# Mutating a nanobody against an ASCH domain-containing protein

The target was an ASCH domain-containing protein from Enterobacterales.

Target sequence: MQQLTLVPRLMPAVRSGEKTSTIRWQEGDITMGPLRLVNQHDETDAVIVWVTQVDTLRLSEVAATLGKQEEWPDEVLLEGMREHYPEIRLSSEVQLITHLTPAETLQKLTKQ

Starting nanobody (numbered sequentially, not by an antibody scheme): EVQLQESGGGLVQAGGSLRLSCAASGRTGSIELMGWFRQAPGKEREFVAEILWSSGYTYYADSVKGRFTISRDNAKNTVYLQMNSLKPEDTAVYYCAAGYFFTDSPYYWGQGTQVTVSS

Predicted complex (target, then binder):
């Protein structure tokens, strides 16, 4: 099963269903289907989500794609991403990974 | 752009209580979460508590669970940290923080407020 790590602070937002996307740059390809999101400091703290869409686009296009262009001006987006990816640029091609909530994923898996 | 202003810090005896406040101003409509971090001298800044802005879901560091309560007042764009049963180990500068689900750390930070718990 494919997996991505997540900082501990964001695990609750995924579990609550409020965080349903992630932006990744120069990481392994993610495909539609099950994805294990893992607390990077605790391998036992993990959650399964179902990837419904993977977009490859320029970082500069992400805010508009999510309807966040007023909230995420280029400066905010770039500086926020540079914390994890120091060399990222607005022209960098990223993956925008969209997934079901854990509850929706469980429902999908149990109804198969 | 968002500005965060903490208040309510001070000196308190062990076992006592304090309530911190953090008012947010500016372009606050896009903030997805707010919370509190703290930093003791010579240590790294550590997570304390967080509230998800839309749902009001809260989550806490294990070291404060059961003693601290985070809450919000949406009308005032303000979060609170009620700190009960304070211990000397809780002595730190407490920072209000706000941000987004796409960043590893909060994007906006307050100036900090000192909390000192005497034994």
């Amino acid at each position: 099963m494919q997996q991505l790590t997540l900082v501990p602070r964001l695990m609750p937002a995924v579990r609550s269903g409020e965080k349903t996307s992630t932006i990744r740059w120069q990481e392994g390809d993610i495909t539609m289907g099950p994805l294990r999101l893992v607390n990077q400091h605790d391998e036992t703290d993990a959650v399964i989500v179902w990837v419904t869409q993977v977009d490859t686009l320029r970082l500069s296009e992400v805010a508009a794609t999510l309807g966040k262009q007023e909230e995420w001006p280029d400066e905010v987006l770039l500086e926020g991403m540079r914390e994890h990816y120091p060399e990222i640029r607005l022209s960098s091609e990223v993956q925008l990974i969209t997934h079901l909530t854990p509850a929706e994923t469980l429902q999908k898996l149990t109804k198969q | 752009e968002v500005q965060l202003q903490e208040s309510g810090g001070g000196l308190v005896q062990a076992g006592g209580s304090l309530r911190l406040s953090c008012a947010a101003s500016g372009r606050t409509g896009s903030i997805e979460l707010m919370g509190w971090f703290r930093q003791a001298p010579g240590k790294e800044r550590e997570f304390v508590a967080e509230i998800l802005w839309s749902s009001g879901y809260t989550y806490y560091a294990d070291s404060v669970k059961g003693r601290f309560t985070i809450s919000r007042d949406n009308a005032k764009n303000t979060v609170y940290l009620q700190m009960n049963s304070l211990k000397p180990e809780d002595t730190a500068v407490y920072y209000c923080a706000a941000g987004y689900f796409f960043t590893d750390s909060p994007y906006y930070w307050g100036q900090g407020t000192q909390v000192t718990v005497s034994s």

All structures and binding effects described here were inferred by computation rather than observed.

1. Due to L33->D, the predicted interaction was reinforced. In the binder's CDR1, leucine had only grazed target R9 and L10, whereas aspartate formed a salt bridge with R9. CDR3 also gained contacts: the Y100 backbone hydrogen-bonded to target R9, F101 met target L10, and F102 reached target M81. Pairing the arginine with a negative charge probably helped seat this loop. The variant replaced the starting design as the reference, the basis for further mutations and comparisons.

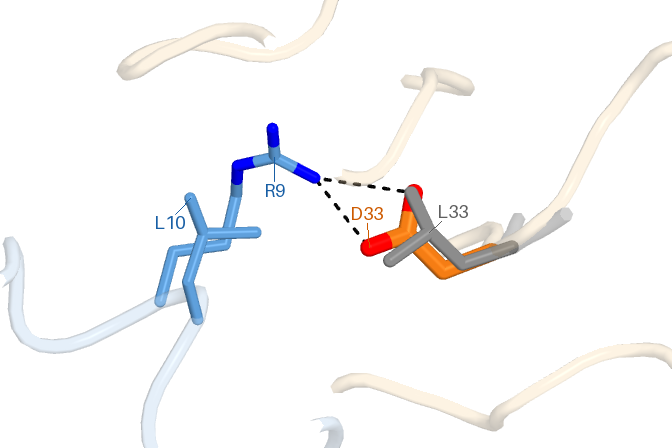
L33->D beside target R9 and L10, with the old side chain in gray, the new one in orange and target residues in blue. Throughout, dashed lines are the polar contacts of just the one model drawn; the text goes by what most predictions agree on, which may be fewer bonds.

2. The takeaway for S54->K was that predicted binding roughly held steady. Lysine at this CDR2 position might have paired with target E18, but like serine it only brushed that residue. A nearby opposite charge apparently offered little without a salt bridge, and the mutation was not kept.

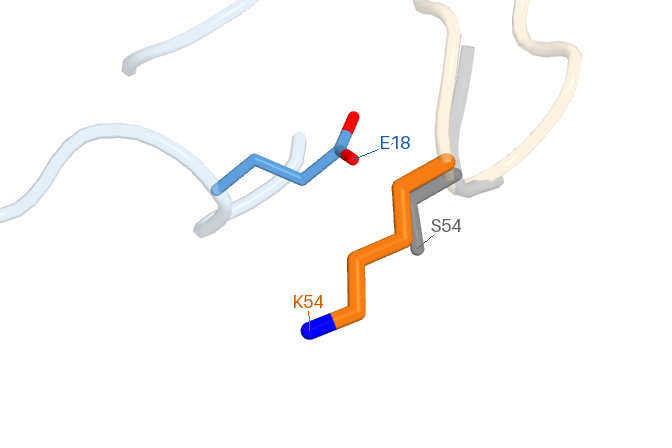
S54->K near target E18.

3. The S30->T + L52->Y + F102->V + P106->A variant, set against the reference, was a far weaker predicted binder and could not be placed reliably. In the reference, binder S30, L52 and P106 rested against target E71, E18 and R9, respectively, while F102 lay across target W72, V76, L77, G80 and M81. Valine may have been too small for that largely hydrophobic patch, but no single mutation could be blamed.

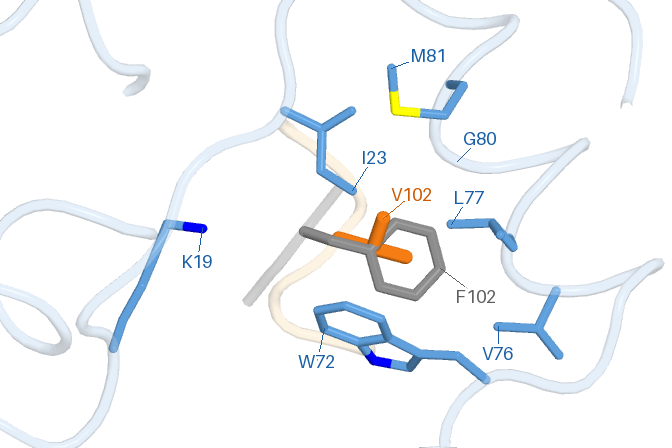
F102->V with target residues including W72, V76, L77 and M81.

4. The S55->H + Y59->M + Y100->M + P106->Y variant showed much poorer predicted binding. Binder H55 preserved the hydrogen bond to target E18, and Y106 still lay against target R9. However, M59 largely lost touch with target P12, and M100 kept target V76 but lost W72. Thinner packing or the loss of proline's rigidity could have contributed.

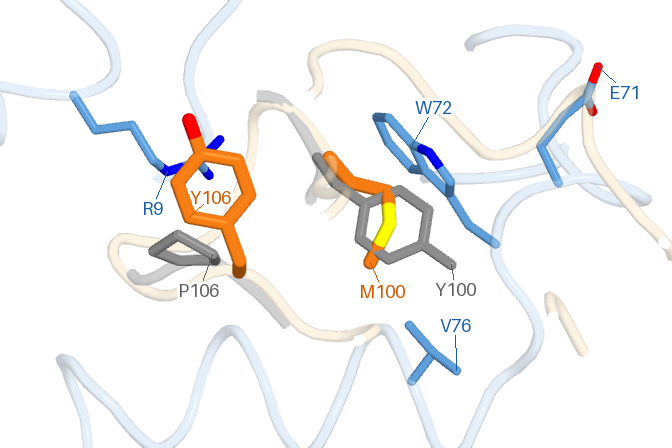
Y100->M + P106->Y with target R9, E71, W72 and V76.

5. The L52->K + Y100->I + F101->M + T103->E variant was judged far worse than the reference in predicted binding, and its position on the target was uncertain. Binder F101 had fitted against target L10, A13, E18 and K19, while T103 had hydrogen-bonded to target R9 and lain against G80. Losing the ring or forcing charges into close-fitting positions were both plausible causes.

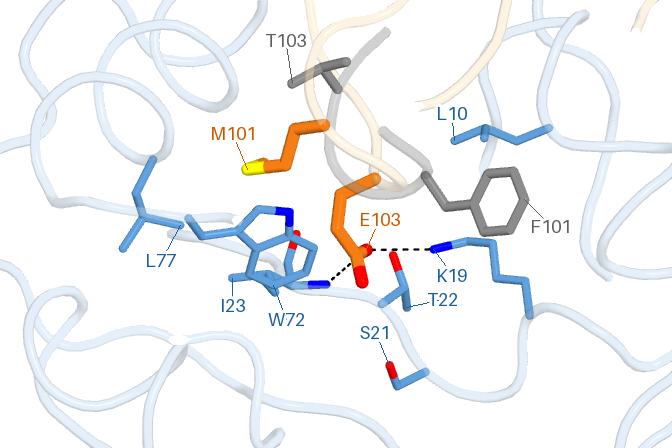
T103->E + F101->M with target residues including L10, K19, I23 and W72.

6. S30->G was predicted to strongly disfavor complex formation. The binder's serine had rested against target E71, which glycine hardly reached. So small a contact did not fully explain the penalty; glycine may also have made CDR1 too flexible.

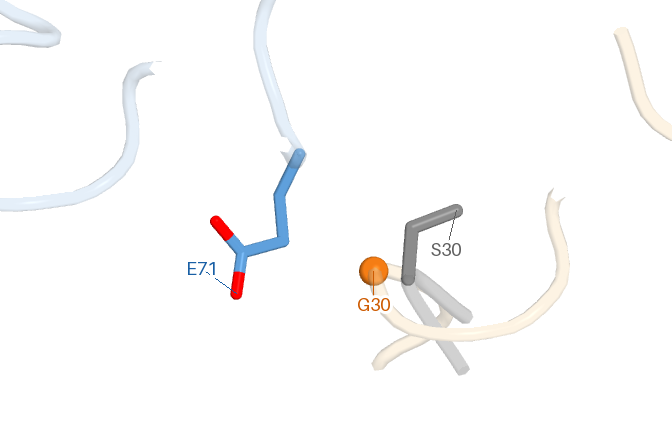
S30->G beside target E71.

7. Due to Y100->N + T103->S + S105->R + Y107->A, the predicted interaction was severely undermined. Binder N100 and S103 kept their backbone hydrogen bonds to target R9 but lost their side-chain contacts. R105 gave up serine's hydrogen bonds to target E83 without forming a salt bridge, and A107 lost tyrosine's hold on target V76, E79 and G80. A new hydrogen bond from binder E32 to target W72 apparently could not offset this stripping of CDR3.

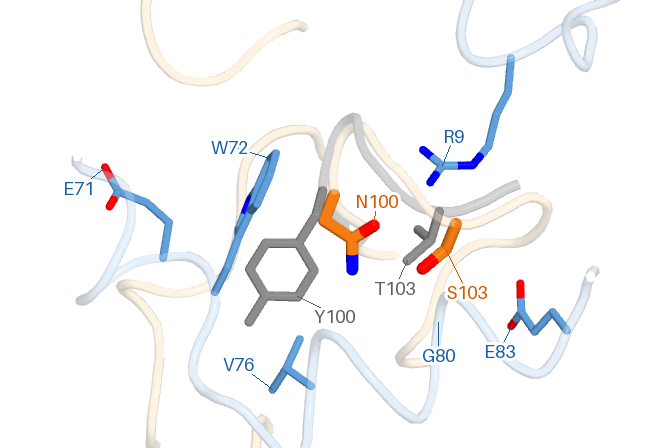
Y100->N + T103->S with target residues including R9, W72, V76 and G80.

8. For D33->N, the takeaway was that predicted binding deteriorated sharply. Asparagine is close to aspartate in shape but uncharged, and the salt bridge to target R9 vanished, along with the CDR3 contacts gained in trial 1. Binder E50 paired with R9 instead, without rescuing the design. This comparison pointed to a need for negative charge at position 33 specifically.

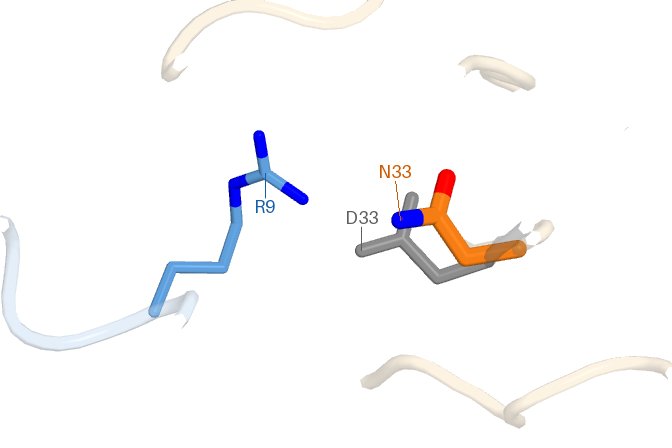
D33->N beside target R9.

9. Set against the reference, D33->W + E50->H + S54->H + S105->E gave a weaker predicted binder. Binder W33, H50 and F47 gathered against target R9, but the salt bridge was gone, as were the backbone hydrogen bonds to R9 from binder Y100 and T103. H54 hardly engaged target E18, while E105 and D104 sat near the like-charged target E83. Aromatic packing seemed an incomplete substitute for charge pairing, although the mutations were not separated.

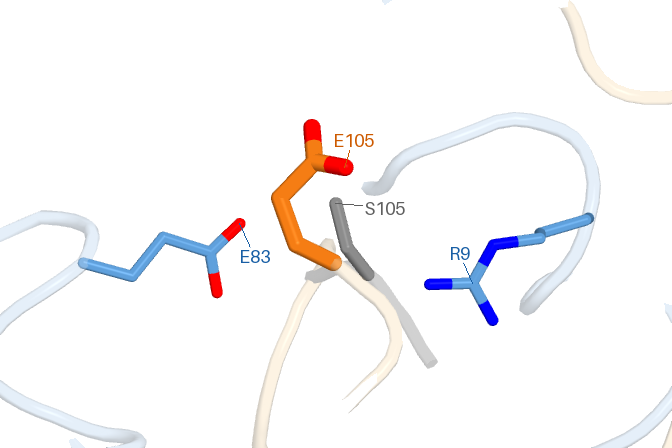
S105->E with target R9 and E83.

10. The S105->Y variant showed essentially unchanged predicted binding and was not kept. The binder's backbone hydrogen bond to target E83 survived, while ring packing replaced the side-chain hydrogen bond. Serine's own bond therefore appeared replaceable.

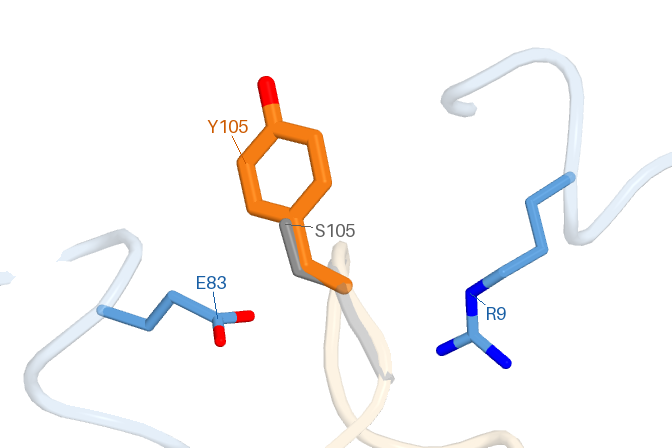
S105->Y with target R9 and E83.

11. F101->M was compared with the reference, and its predicted binding was judged far worse. No dependable placement emerged. Methionine is hydrophobic too, but it is flexible and lacks the flat ring that had lain against target L10, A13, E18 and K19. Shape probably mattered here, and this mutation alone could have accounted for the outcome of trial 5.

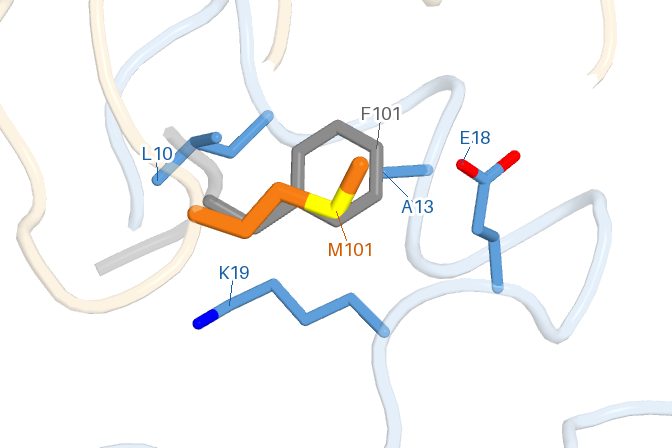
F101->M with target L10, A13, E18 and K19.

12. D33->S + Y100->F + F102->T + T103->L likely disfavored complex formation, by a wide predicted margin. The binder shifted on the target, and S33 lost the link to target R9. Binder T102 left the hydrophobic patch to hydrogen-bond with target S21 and I23, while F100 and L103 met target W72. Binder D104 gained a salt bridge to target K19, but E32 lost one to target K68. The new contacts apparently did not make up for the original arrangement.

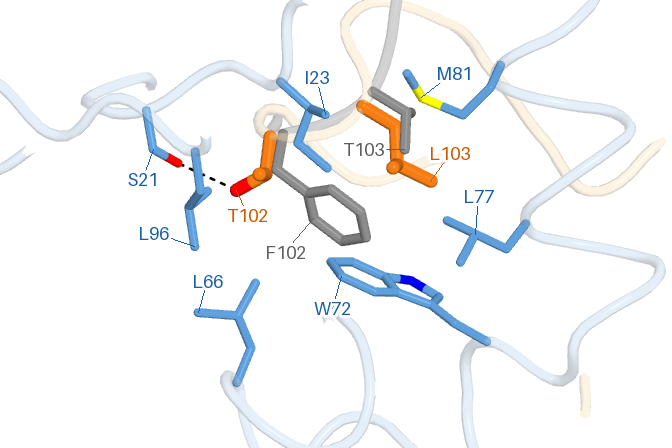
F102->T + T103->L with target residues including S21, I23, W72 and L77, the old binder laid onto the new pose.

13. Due to Y100->Q + T103->S + S105->D + Y107->V, the predicted interaction was reinforced, and this variant became the reference. Binder Q100 and S103 kept their backbone hydrogen bonds to target R9. Unlike N100 and A107 in trial 7, Q100 still reached target W72 and V107 still touched target E79. In CDR1, R27 gained a salt bridge to target E75, and E32 engaged target E71 and W72. These gains may have outweighed the smaller CDR3 side chains, the lost contact between binder D104 and target H84, and the placement of D105 near the like-charged target E83. No mutation could be credited individually.

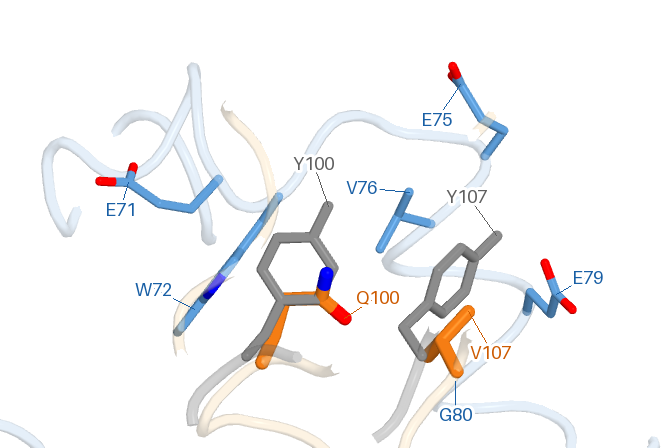
Y100->Q + Y107->V with target residues including W72, V76, E79 and G80.

14. The takeaway for P106->W was a steep deterioration in predicted binding, with no trustworthy model of the complex. The binder's proline had rested against target R9 while restricting the CDR3 backbone. Tryptophan removed that restraint and added bulk, either of which could have disturbed the loop.

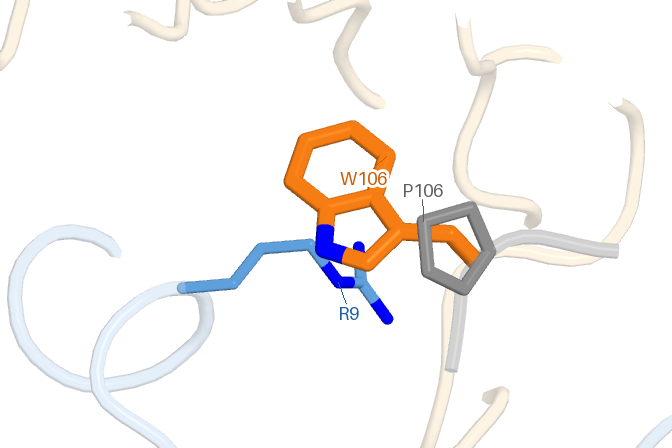
P106->W near target R9, with the variant laid onto the earlier design's pose.

15. The G29->R + S55->M + Q100->R + V107->I variant, set against the reference, was a much weaker predicted binder. Binder R29 only skimmed target E70 and E71, M55 stayed against target E18, and I107 moved from target E79 to G80. R100 kept its contacts but brought positive charge close to target K68, and binder E32 lost target E71 and W72. Repulsion and a loosened CDR1 were possible explanations.

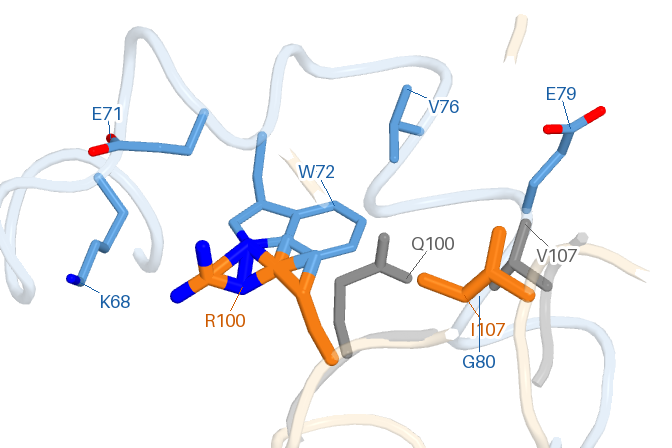
Q100->R + V107->I with target residues including K68, W72, E79 and G80.

16. The G29->F + Q100->N + D105->G + V107->S variant showed far poorer predicted binding and had no convincing placement. It shortened the binder side chains that had touched target W72 and E79, added bulk near target E70 and E71, and introduced a flexible glycine into CDR3. Any of these might have outweighed removing the like charge beside target E83.

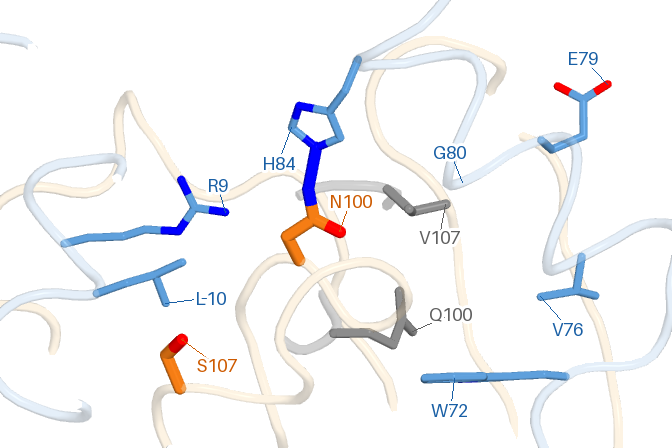
Q100->N + V107->S with target residues including R9, W72, V76 and E79.

17. When S103->G was compared with the reference, its predicted binding was judged far worse. The backbone hydrogen bond to target R9 persisted, and binder D104 regained target H84, although binder E50 lost contact with R9. The contacts did not explain so large a decline. Glycine may have loosened a backbone that serine or threonine held in shape.

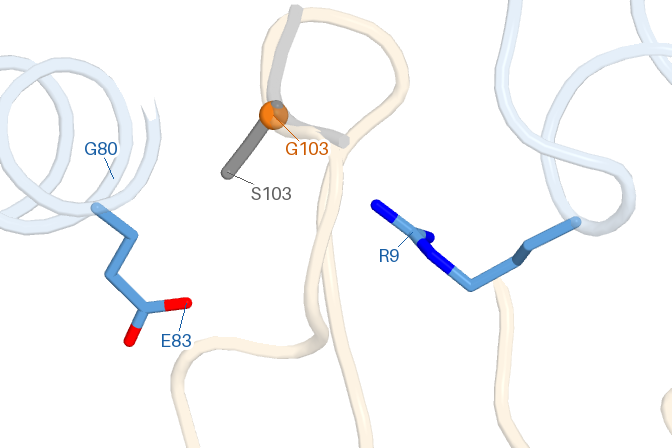
S103->G with target R9, G80 and E83.

18. P106->L was expected to strongly disfavor complex formation, and the binder's placement was again uncertain. Leucine is nonpolar and smaller than tryptophan, yet it was no better a substitute beside target R9. This suggested that proline's compact ring and backbone restraint mattered more than hydrophobicity.

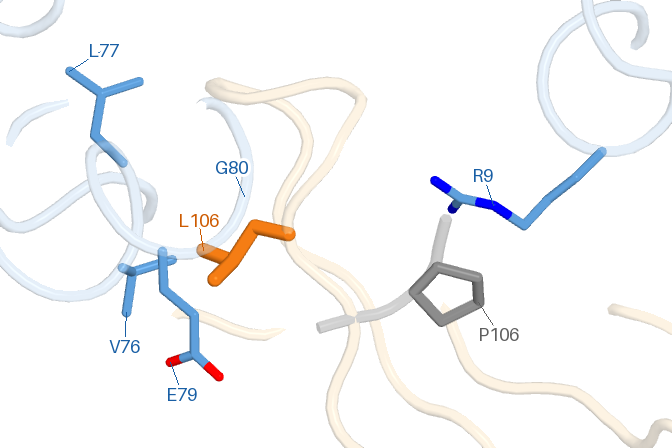
P106->L with target R9, V76, L77, E79 and G80, the variant laid onto the earlier design's pose.

19. Due to Q100->N + D105->S + P106->D + V107->A, the predicted interaction was greatly undermined, leaving no reliable arrangement. Binder D106 offered a negative charge where proline had met target R9, but it sacrificed the ring, while N100 and A107 offered less reach toward target W72 and E79. The result fitted the other proline replacements without isolating a cause.

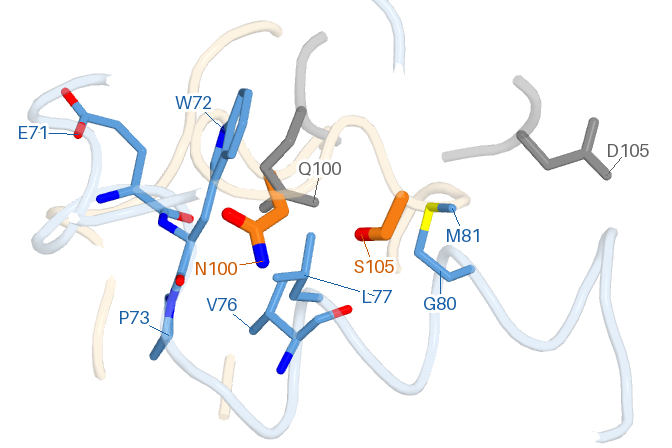
Q100->N + D105->S with target residues including W72, V76, L77 and G80, the variant laid onto the earlier design's pose.

The best design overall came from trial 13 and carried L33->D + Y100->Q + T103->S + S105->D + Y107->V. Its interface was modelled with confidence, and its predicted binding was far better than that of the starting nanobody.

Final sequence: EVQLQESGGGLVQAGGSLRLSCAASGRTGSIEDMGWFRQAPGKEREFVAEILWSSGYTYYADSVKGRFTISRDNAKNTVYLQMNSLKPEDTAVYYCAAGQFFSDDPVYWGQGTQVTVSS

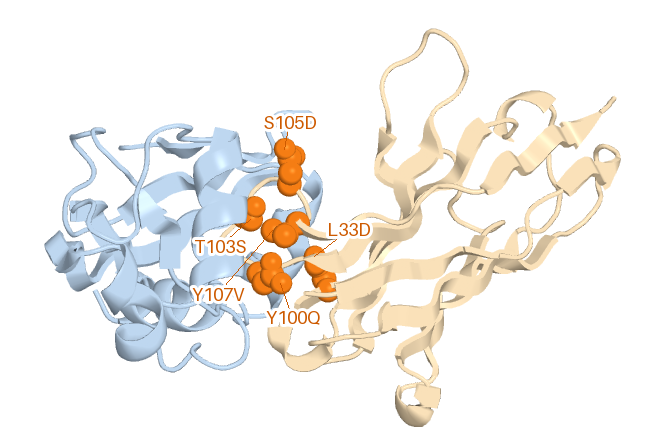
The final complex, with the target in pale blue, the binder in pale orange and the side chains that differ from the start as orange spheres.

The predictions favored a binder organized around target R9, with aspartate at binder position 33 supplying a salt bridge, the backbone at 100, 103 and 104 supplying hydrogen bonds, and proline at 106 alongside. They favored phenylalanine at 101, against target L10, A13, E18 and K19. Phenylalanine at 102 covered the hydrophobic patch around target W72, V76, L77 and M81, although it was never changed alone.

At the edges, the favored design had serine at binder position 30 against target E71, with binder R27 and E32 pairing with target E75 and K68. Glutamine at 100 and valine at 107 kept contact with target W72 and E79, and serine or threonine suited 103. Positions 54 and 105 appeared more tolerant.

The predictions argued against neutralizing binder D33, replacing P106, exchanging the F101 ring for a flexible chain, or placing glycine at 30 or 103. Less certainly, because these mutations came only in groups, they also disfavored shrinking F102, putting positive charge at 100 near target K68, and shortening 100 and 107 until they no longer reached the target.